The target was a DUF1330 domain-containing protein from an Alphaproteobacteria bacterium. The site was a mostly helical patch of its surface, and the binder was a nanobody of 114 residues.

Target sequence: METYIIFTREEPIQDEAAMQAYRAINASGPRTEGLEALAVYGEITGLEGETPDGAVVLKFPDRATALKWYYSPKYQEALAHRKRAANYRAFMIEGLSTGTGQAG

Starting nanobody sequence: QVQLQESGGGLVQAGGSLRLSCAASGSTGSIYAMGWYRQAPGKQREFVAISIRGITDLAGSVKGRFTISRDNAKNTVYLQMNSLEPEDTAVYYCNVGVGYDDYWGQGTQVTVSA

A model of the two together, with the target as the first chain:
């Protein structure tokens, strides 16, 4: 099933140079096959609770592709910079079935 | 730069068990992920199980029946398949992650007869 990784930036960026290092590492090299960015720091309207400073929604074809991306050596290097740059939460959620429930 | 050798497939009756193994050789020092996918005739390849940085994950359809384990010293990943069903019939592919690259085995046939 398609799988999503959702990031929320909980506070404003506190280290812009670290954020730029994070972006640079992510932009280098080939794109992850099947990764689709659905939202990248679009305008946020708070509905309940504290509104995050920013959010990103990534879509992957399956759970394994999402985990391979997140735990890849490249992303883990970039992650060190992101953690210095700002306070984020991240979690993975599996999407809905798209009609493959035969024989179920 | 990485070569994969799968083994352990075959024909088994429903309810039976098989253990697949996949040994990686060559430039294996940067392998961060090892796992299994499968492809049934006329269907797209689907995720089965992955072992990545000490974390394991399994597709919902195989949870409770399959387990994945890994021997890092041998660069080998195993898929223990229990309580096999005819719907598990597929070619099973080993997959390893090295940086941004994926390496795939040739596939091993698993056939589960009713």
């Amino acid at each position: 099933m398609e799988t999503y990784i959702i990031f929320t930036r909980e506070e404003p960026i506190q280290d812009e140079a670290a954020m730029q290092a994070y972006r640079a590492i992510n932009a280098s090299g080939p794109r992850t096959e099947g990764l689709e960015a659905l939202a990248v720091y679009g305008e946020i309207t708070g509905l309940e609770g504290e509104t995050p400073d920013g959010a990103v929604v990534l879509k992957f074809p399956d759970r394994a592709t999402a985990l391979k991306w997140y735990y890849s050596p490249k992303y883990q290097e970039a992650l060190a910079h992101r953690k210095r740059a700002a306070n984020y939460r991240a979690f993975m959620i599996e999407g809905l079935s798209t009609g493959t429930g035969q024989a179920g | 730069q990485v070569q994969l050798q799968e083994s352990g497939g075959g024909l088994v009756q429903a309810g039976g068990s098989l253990r697949l193994s996949c040994a990686a050789s060559g430039s294996t020092g940067s392998i961060y992920a090892m796992g299994w996918y499968r492809q049934a005739p006329g269907k797209q390849r689907e995720f089965v199980a992955i072992s990545i940085r000490g974390i394991t994950d399994l597709a919902g359809s195989v949870k409770g029946r399959f387990t994945i384990s890994r021997d890092n010293a041998k660069n080998t990943v195993y898929l223990q398949m229990n309580s096999l069903e005819p719907e598990d019939t597929a070619v099973y592919y080993c997959n390893v992650g090295v940086g941004y690259d994926d390496y795939w085995g040739q596939g091993t046939q698993v056939t589960v007869s009713a």

Residues are numbered sequentially along each chain, with no antibody numbering scheme. The target presented R63, A64, L67, K68, Y71 and P73 on helices, S72 in a loop and M92 on a strand. All structures and effects on binding described here were predicted by computation, and none was measured. Each trial altered the best nanobody so far, the incumbent, and was compared with it.

The first trial combined Y32→T/I55→V/Y100→S. In CDR1, Y32 lay against the target's K68, Y71, S72 and P73; I55 in CDR2 met target Y71, and Y100 in CDR3 met target P30 and K74. Predicted affinity decreased, and the variant could not be placed reliably on the target. Loss of aromatic surface was a plausible cause, although the substitutions could not be judged separately.

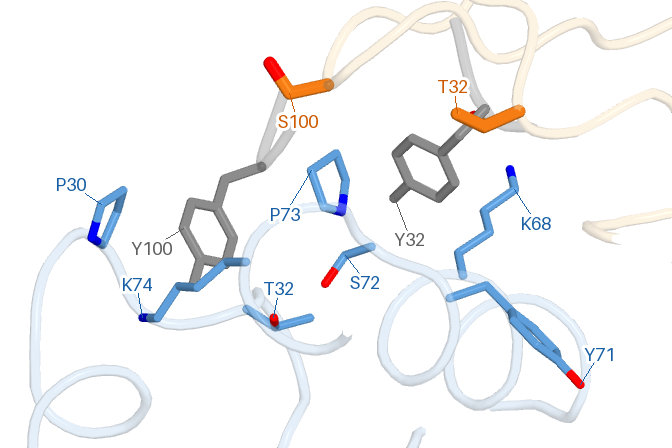
Y32→T and Y100→S near target P30, K68, Y71, P73 and K74, with old side chains in gray, new ones in orange and target residues in blue. Here and below, any dashes link polar atoms that lie close in one sampled model; the discussion ignores those that don't recur across predictions.

The second trial, R53→G, removed a CDR2 arginine that rested on target Y71 and hydrogen-bonded to its backbone. Predicted binding was improved, and the variant became the incumbent. Glycine only grazed Y71, and the binder's I50 lost its contact with target A64, so the contacts did not explain the gain. Glycine may have relieved crowding or allowed a more favorable loop conformation.

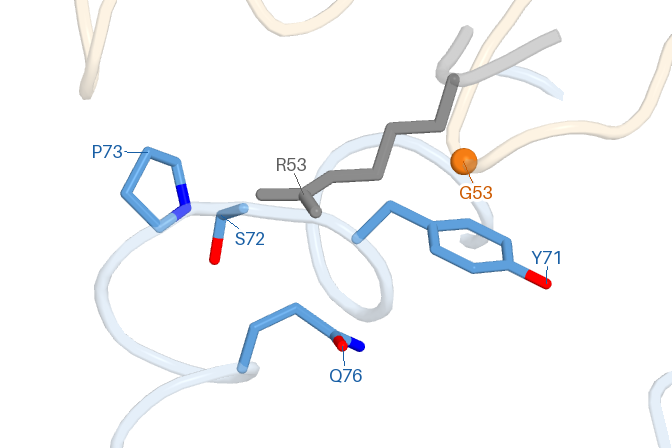
R53→G beside target Y71, S72, P73 and Q76.

In the third trial, Y100→V replaced the CDR3 ring that lay against target P30 and K74. Predicted binding was essentially unchanged, and the incumbent stayed. Valine found no lasting partner, which suggested that the tyrosine's contacts had contributed little.

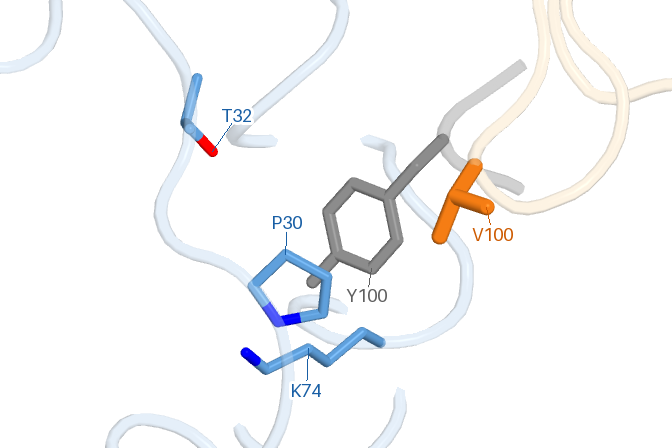
Y100→V with target P30, T32 and K74.

The fourth trial introduced Y32→W/Y100→D/D102→E. Y32 covered the target's K68 and Y71 through P73, Y100 reached target P30 and K74, and D102 in CDR3 formed a salt bridge with target K68. Predicted affinity increased, and all three substitutions were carried forward. Tryptophan covered the same residues as its predecessor, D100 made no steady contact, and E102 kept the salt bridge while also packing against the lysine. A broader ring and a longer acidic side chain may have fitted more closely, but no single substitution could be credited.

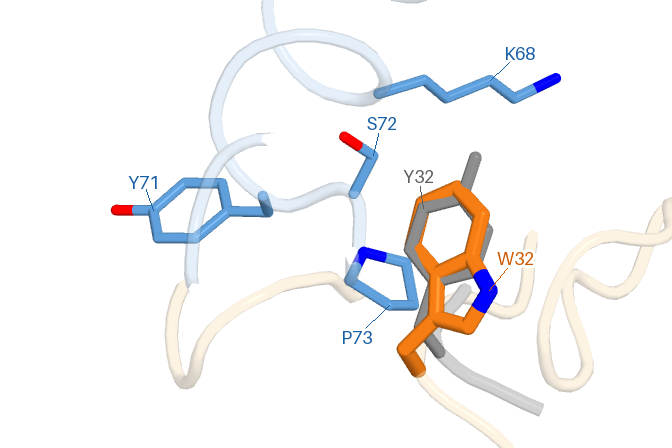
Y32→W against target K68, Y71, S72 and P73.

The fifth trial, S30→I, changed a CDR1 serine that had no persistent contact with the target. Predicted affinity remained about the same, and serine was retained. Isoleucine did not engage the target either, so its added hydrophobic surface apparently went unused.

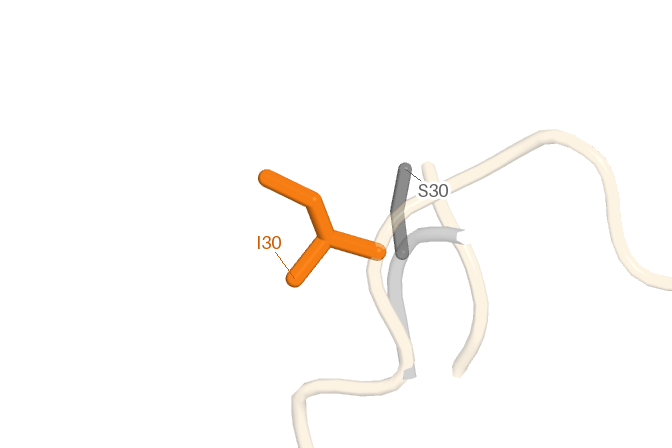
S30→I, with no target residue near enough to be drawn.

In the sixth trial, W32→F/G53→S/I55→T altered the tryptophan spanning target K68 and Y71 through P73, the glycine grazing target Y71, and the isoleucine that now only brushed target L67 and Y71. Predicted affinity was far lower, and no dependable binding pose emerged. A smaller ring, a less flexible loop and a more polar residue at position 55 could each have contributed.

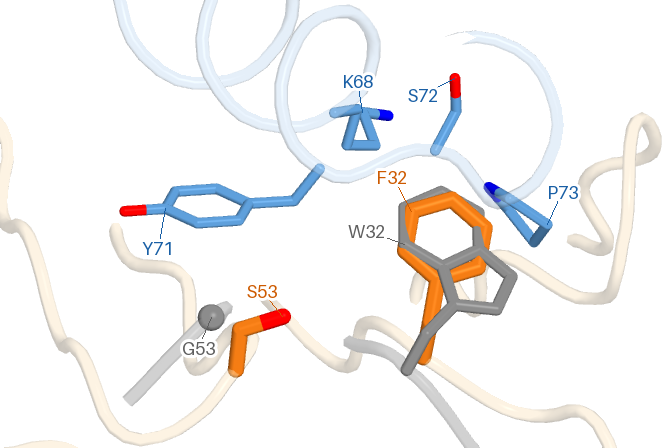
W32→F and G53→S with target K68, Y71, S72 and P73.

The seventh trial, N95→F, replaced a CDR3 asparagine that hydrogen-bonded to target K68. Predicted binding was reduced. Phenylalanine packed against the lysine but had no oxygen to accept a hydrogen bond from its ammonium group, and the packing seemed a poor exchange for the polar contact.

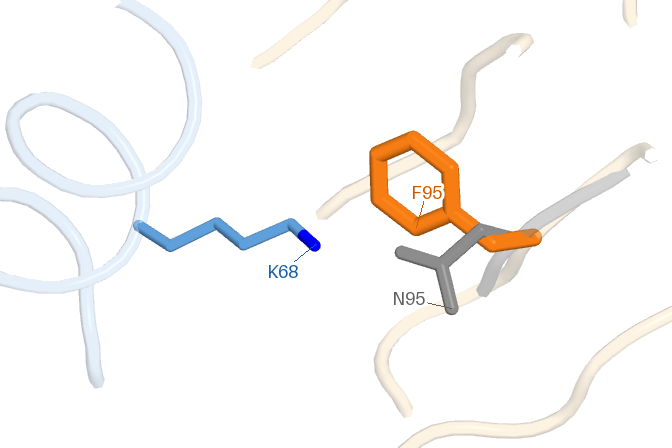
N95→F beside target K68.

The eighth trial was I55→R, at the CDR2 position lightly touching target L67 and Y71. There was no appreciable change in predicted affinity, and isoleucine stayed. Arginine lay against Y71, as its long chain and flat guanidinium group often do with aromatic rings. The position apparently did not require a strictly hydrophobic residue.

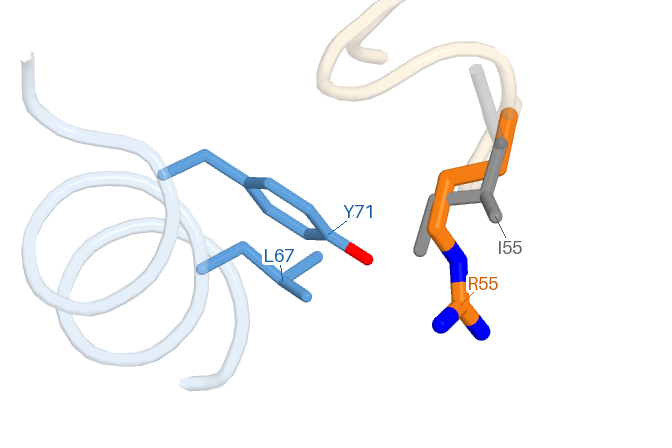
I55→R near target L67 and Y71.

The ninth trial joined I55→V/L58→Y/E102→D. In CDR2, I55 brushed target L67 and Y71 and L58 brushed target R63, while E102 both packed and formed an ion pair with target K68. Predicted affinity decreased. V55 kept only a glancing contact with Y71, Y58 still scarcely reached R63, and D102 preserved the salt bridge without the packing. This was consistent with a benefit from glutamate's extra methylene, although the accompanying substitutions left the cause open.

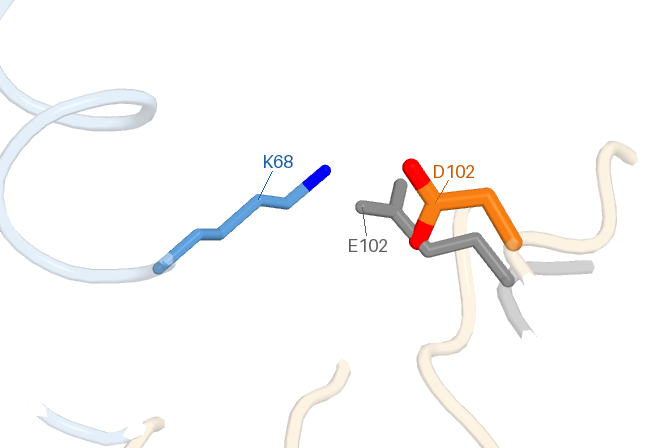
E102→D beside target K68.

In the tenth trial, G53→F put an aromatic ring where glycine had just reached target Y71. Predicted binding was greatly reduced, and the nanobody's placement became uncertain. Together with the earlier gain on removing arginine, this suggested that the loop had little room for a side chain here, or needed the backbone freedom of glycine.

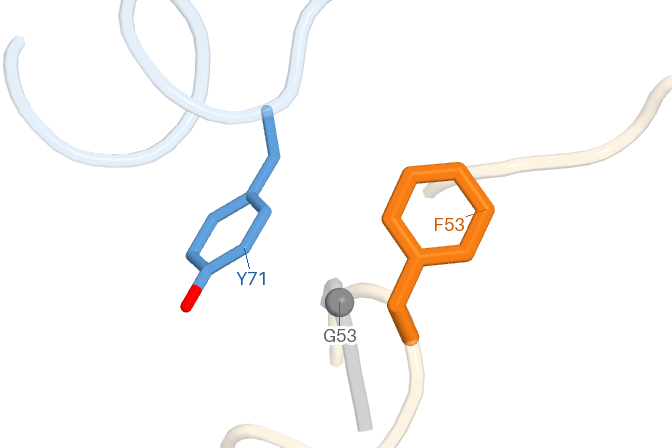
G53→F near target Y71, with the variant laid onto the earlier design's pose.

The eleventh trial, G97→N, added a side chain at a CDR3 position with no stable target contact. Predicted affinity was higher, and this variant became the incumbent. N97 packed against target K68 and hydrogen-bonded to it, while the binder's Y37 lost its own hydrogen bond to that lysine. The asparagine was probably the better placed partner, offering both a polar contact and some enclosure.

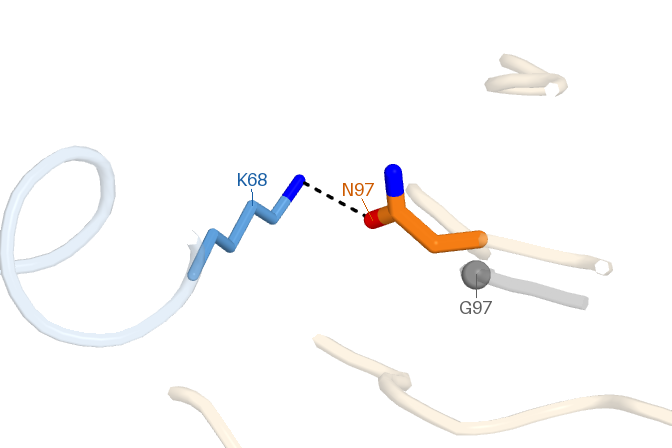
G97→N beside target K68.

The twelfth trial combined A33→G/D57→R/N95→D. A33 in CDR1 skimmed target K68, D57 in CDR2 formed a salt bridge with target R63 and rested on target L67, and N95 hydrogen-bonded to K68. The result was lower predicted affinity. G33 lost contact, and R57 packed against R63 and L67 without the salt bridge. D95 gained a salt bridge to K68 and the binder's L58 gained a backbone hydrogen bond to R63, but its N97 lost the bond to K68. Placing like charges together at R63 and disturbing the lysine's partners may have outweighed the new bonds, though neither effect was isolated.

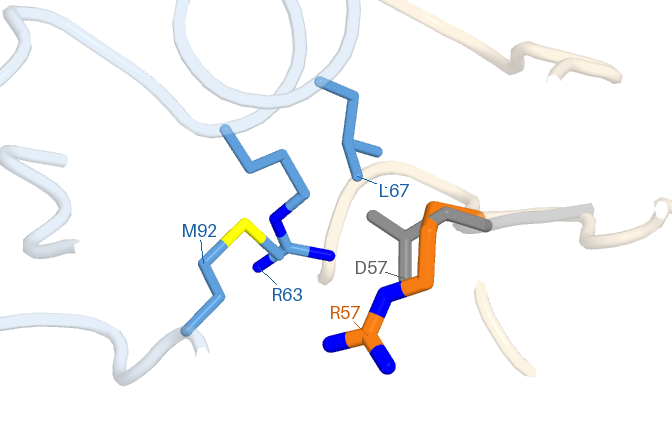
D57→R with target R63, L67 and M92.

The thirteenth trial, G53→D, again replaced the glycine at the fringe of target Y71. Predicted binding was reduced. Aspartate made no lasting target contact, and since even this short side chain was unfavorable, backbone conformation may have mattered as well as bulk.

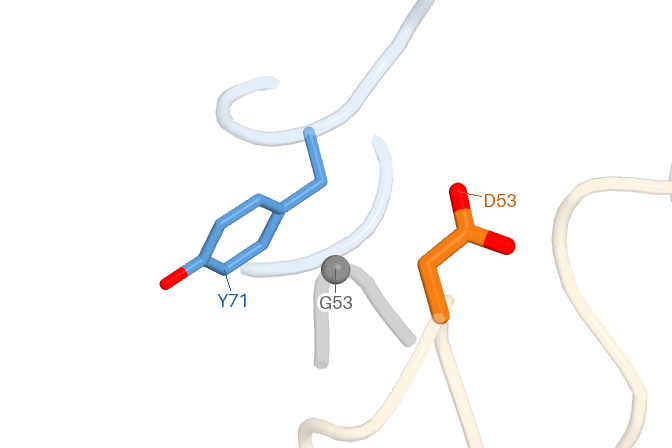
G53→D near target Y71.

In the fourteenth trial, N95→W exchanged the asparagine bonded to target K68 for an indole ring. Predicted affinity decreased. Tryptophan packed against target A64 and K68, the binder's Y37 and I50 gained contact with A64, and Y37 hydrogen-bonded to target D62. However, the binder's N97 lost both its hydrogen bond and its packing with K68. As with phenylalanine, added surface apparently failed to compensate for lost polar contacts with the lysine.

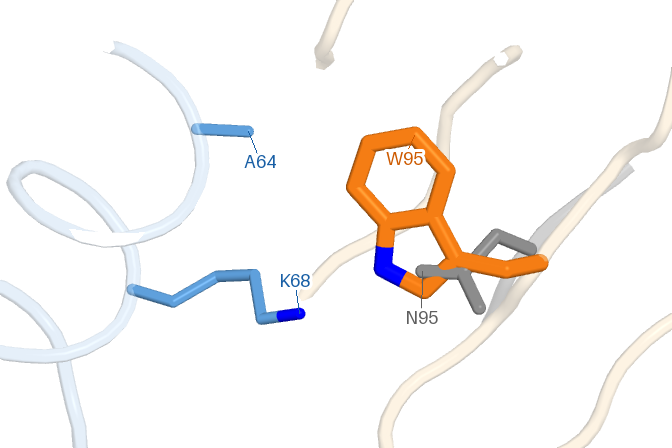
N95→W with target A64 and K68.

The fifteenth trial was I55→P, at a residue that in this incumbent lay against target Y71. Predicted affinity decreased sharply. Proline still met Y71, but the binder's I52 lost contact with target K68, and its framework K63 came close to the similarly charged target R63. Because arginine had been tolerated here, proline's constrained backbone and missing amide hydrogen were the likely cause, perhaps by distorting CDR2.

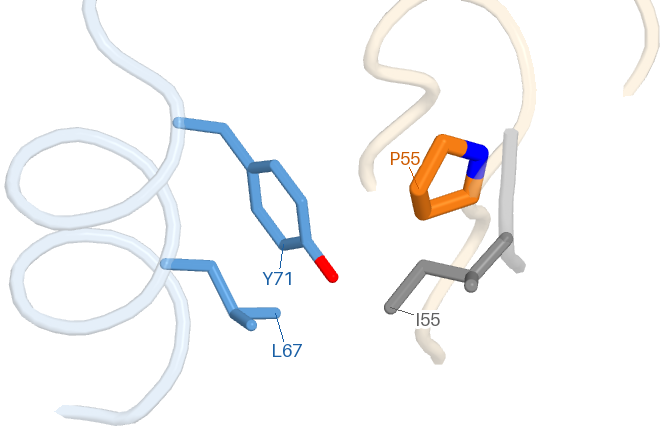
I55→P near target L67 and Y71.

The sixteenth trial introduced W32→H/I52→V/I55→M. W32 spanned target K68, Y71, S72 and P73, I52 in CDR2 sat against target L67, K68 and Y71, and I55 met Y71. Predicted binding was much reduced. Histidine retained only P73 and valine only Y71, while methionine reached both L67 and Y71. The smaller side chains at positions 32 and 52 probably gave up central packing that methionine could not replace, although their separate costs were unknown.

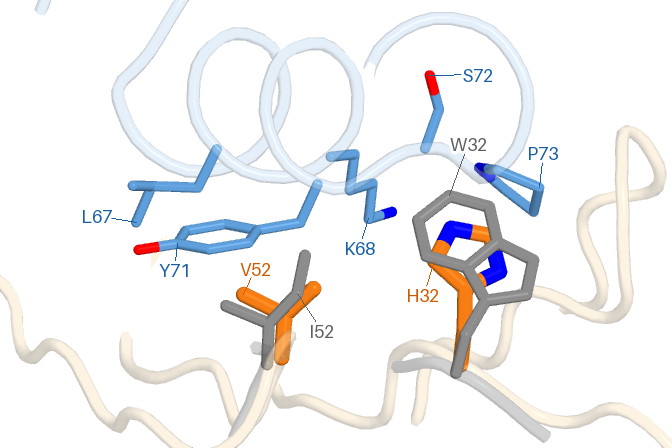
W32→H and I52→V with target L67, K68, Y71, S72 and P73.

The best design was therefore the one from the eleventh trial, carrying Y32→W/R53→G/G97→N/Y100→D/D102→E. Its predicted affinity was far higher than that of the starting nanobody, and its interface was modelled with moderate confidence.

Final nanobody sequence: QVQLQESGGGLVQAGGSLRLSCAASGSTGSIWAMGWYRQAPGKQREFVAISIGGITDLAGSVKGRFTISRDNAKNTVYLQMNSLEPEDTAVYYCNVNVGDDEYWGQGTQVTVSA

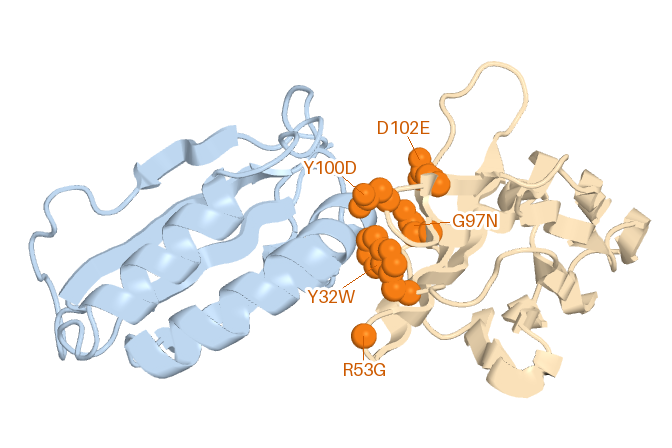
The whole final complex, with the target in pale blue, the binder in pale orange and the side chains that differ from the start as orange spheres.

The predictions favored a binder that surrounded target K68 with polar partners: asparagines at positions 95 and 97 for hydrogen bonds, and an acid at 102, perhaps best a glutamate, for a salt bridge. They also favored packing over the adjoining surface, with a large aromatic at binder position 32 across target K68 and Y71 through P73, and isoleucine at 52 against target L67, K68 and Y71, although these preferences rested on combined substitutions. The binder's D57 complemented target R63, while its F47 and I50, never varied, supplied further packing. Position 53 did best as glycine, position 55 accepted isoleucine or arginine against target Y71, and the single substitutions at 30 and 100 made little difference.

The predictions disfavored aromatic residues at binder position 95, the side chains tried at 53 and proline at 55. With less certainty, they also argued against smaller residues at 32 and 52 and a positive charge facing target R63.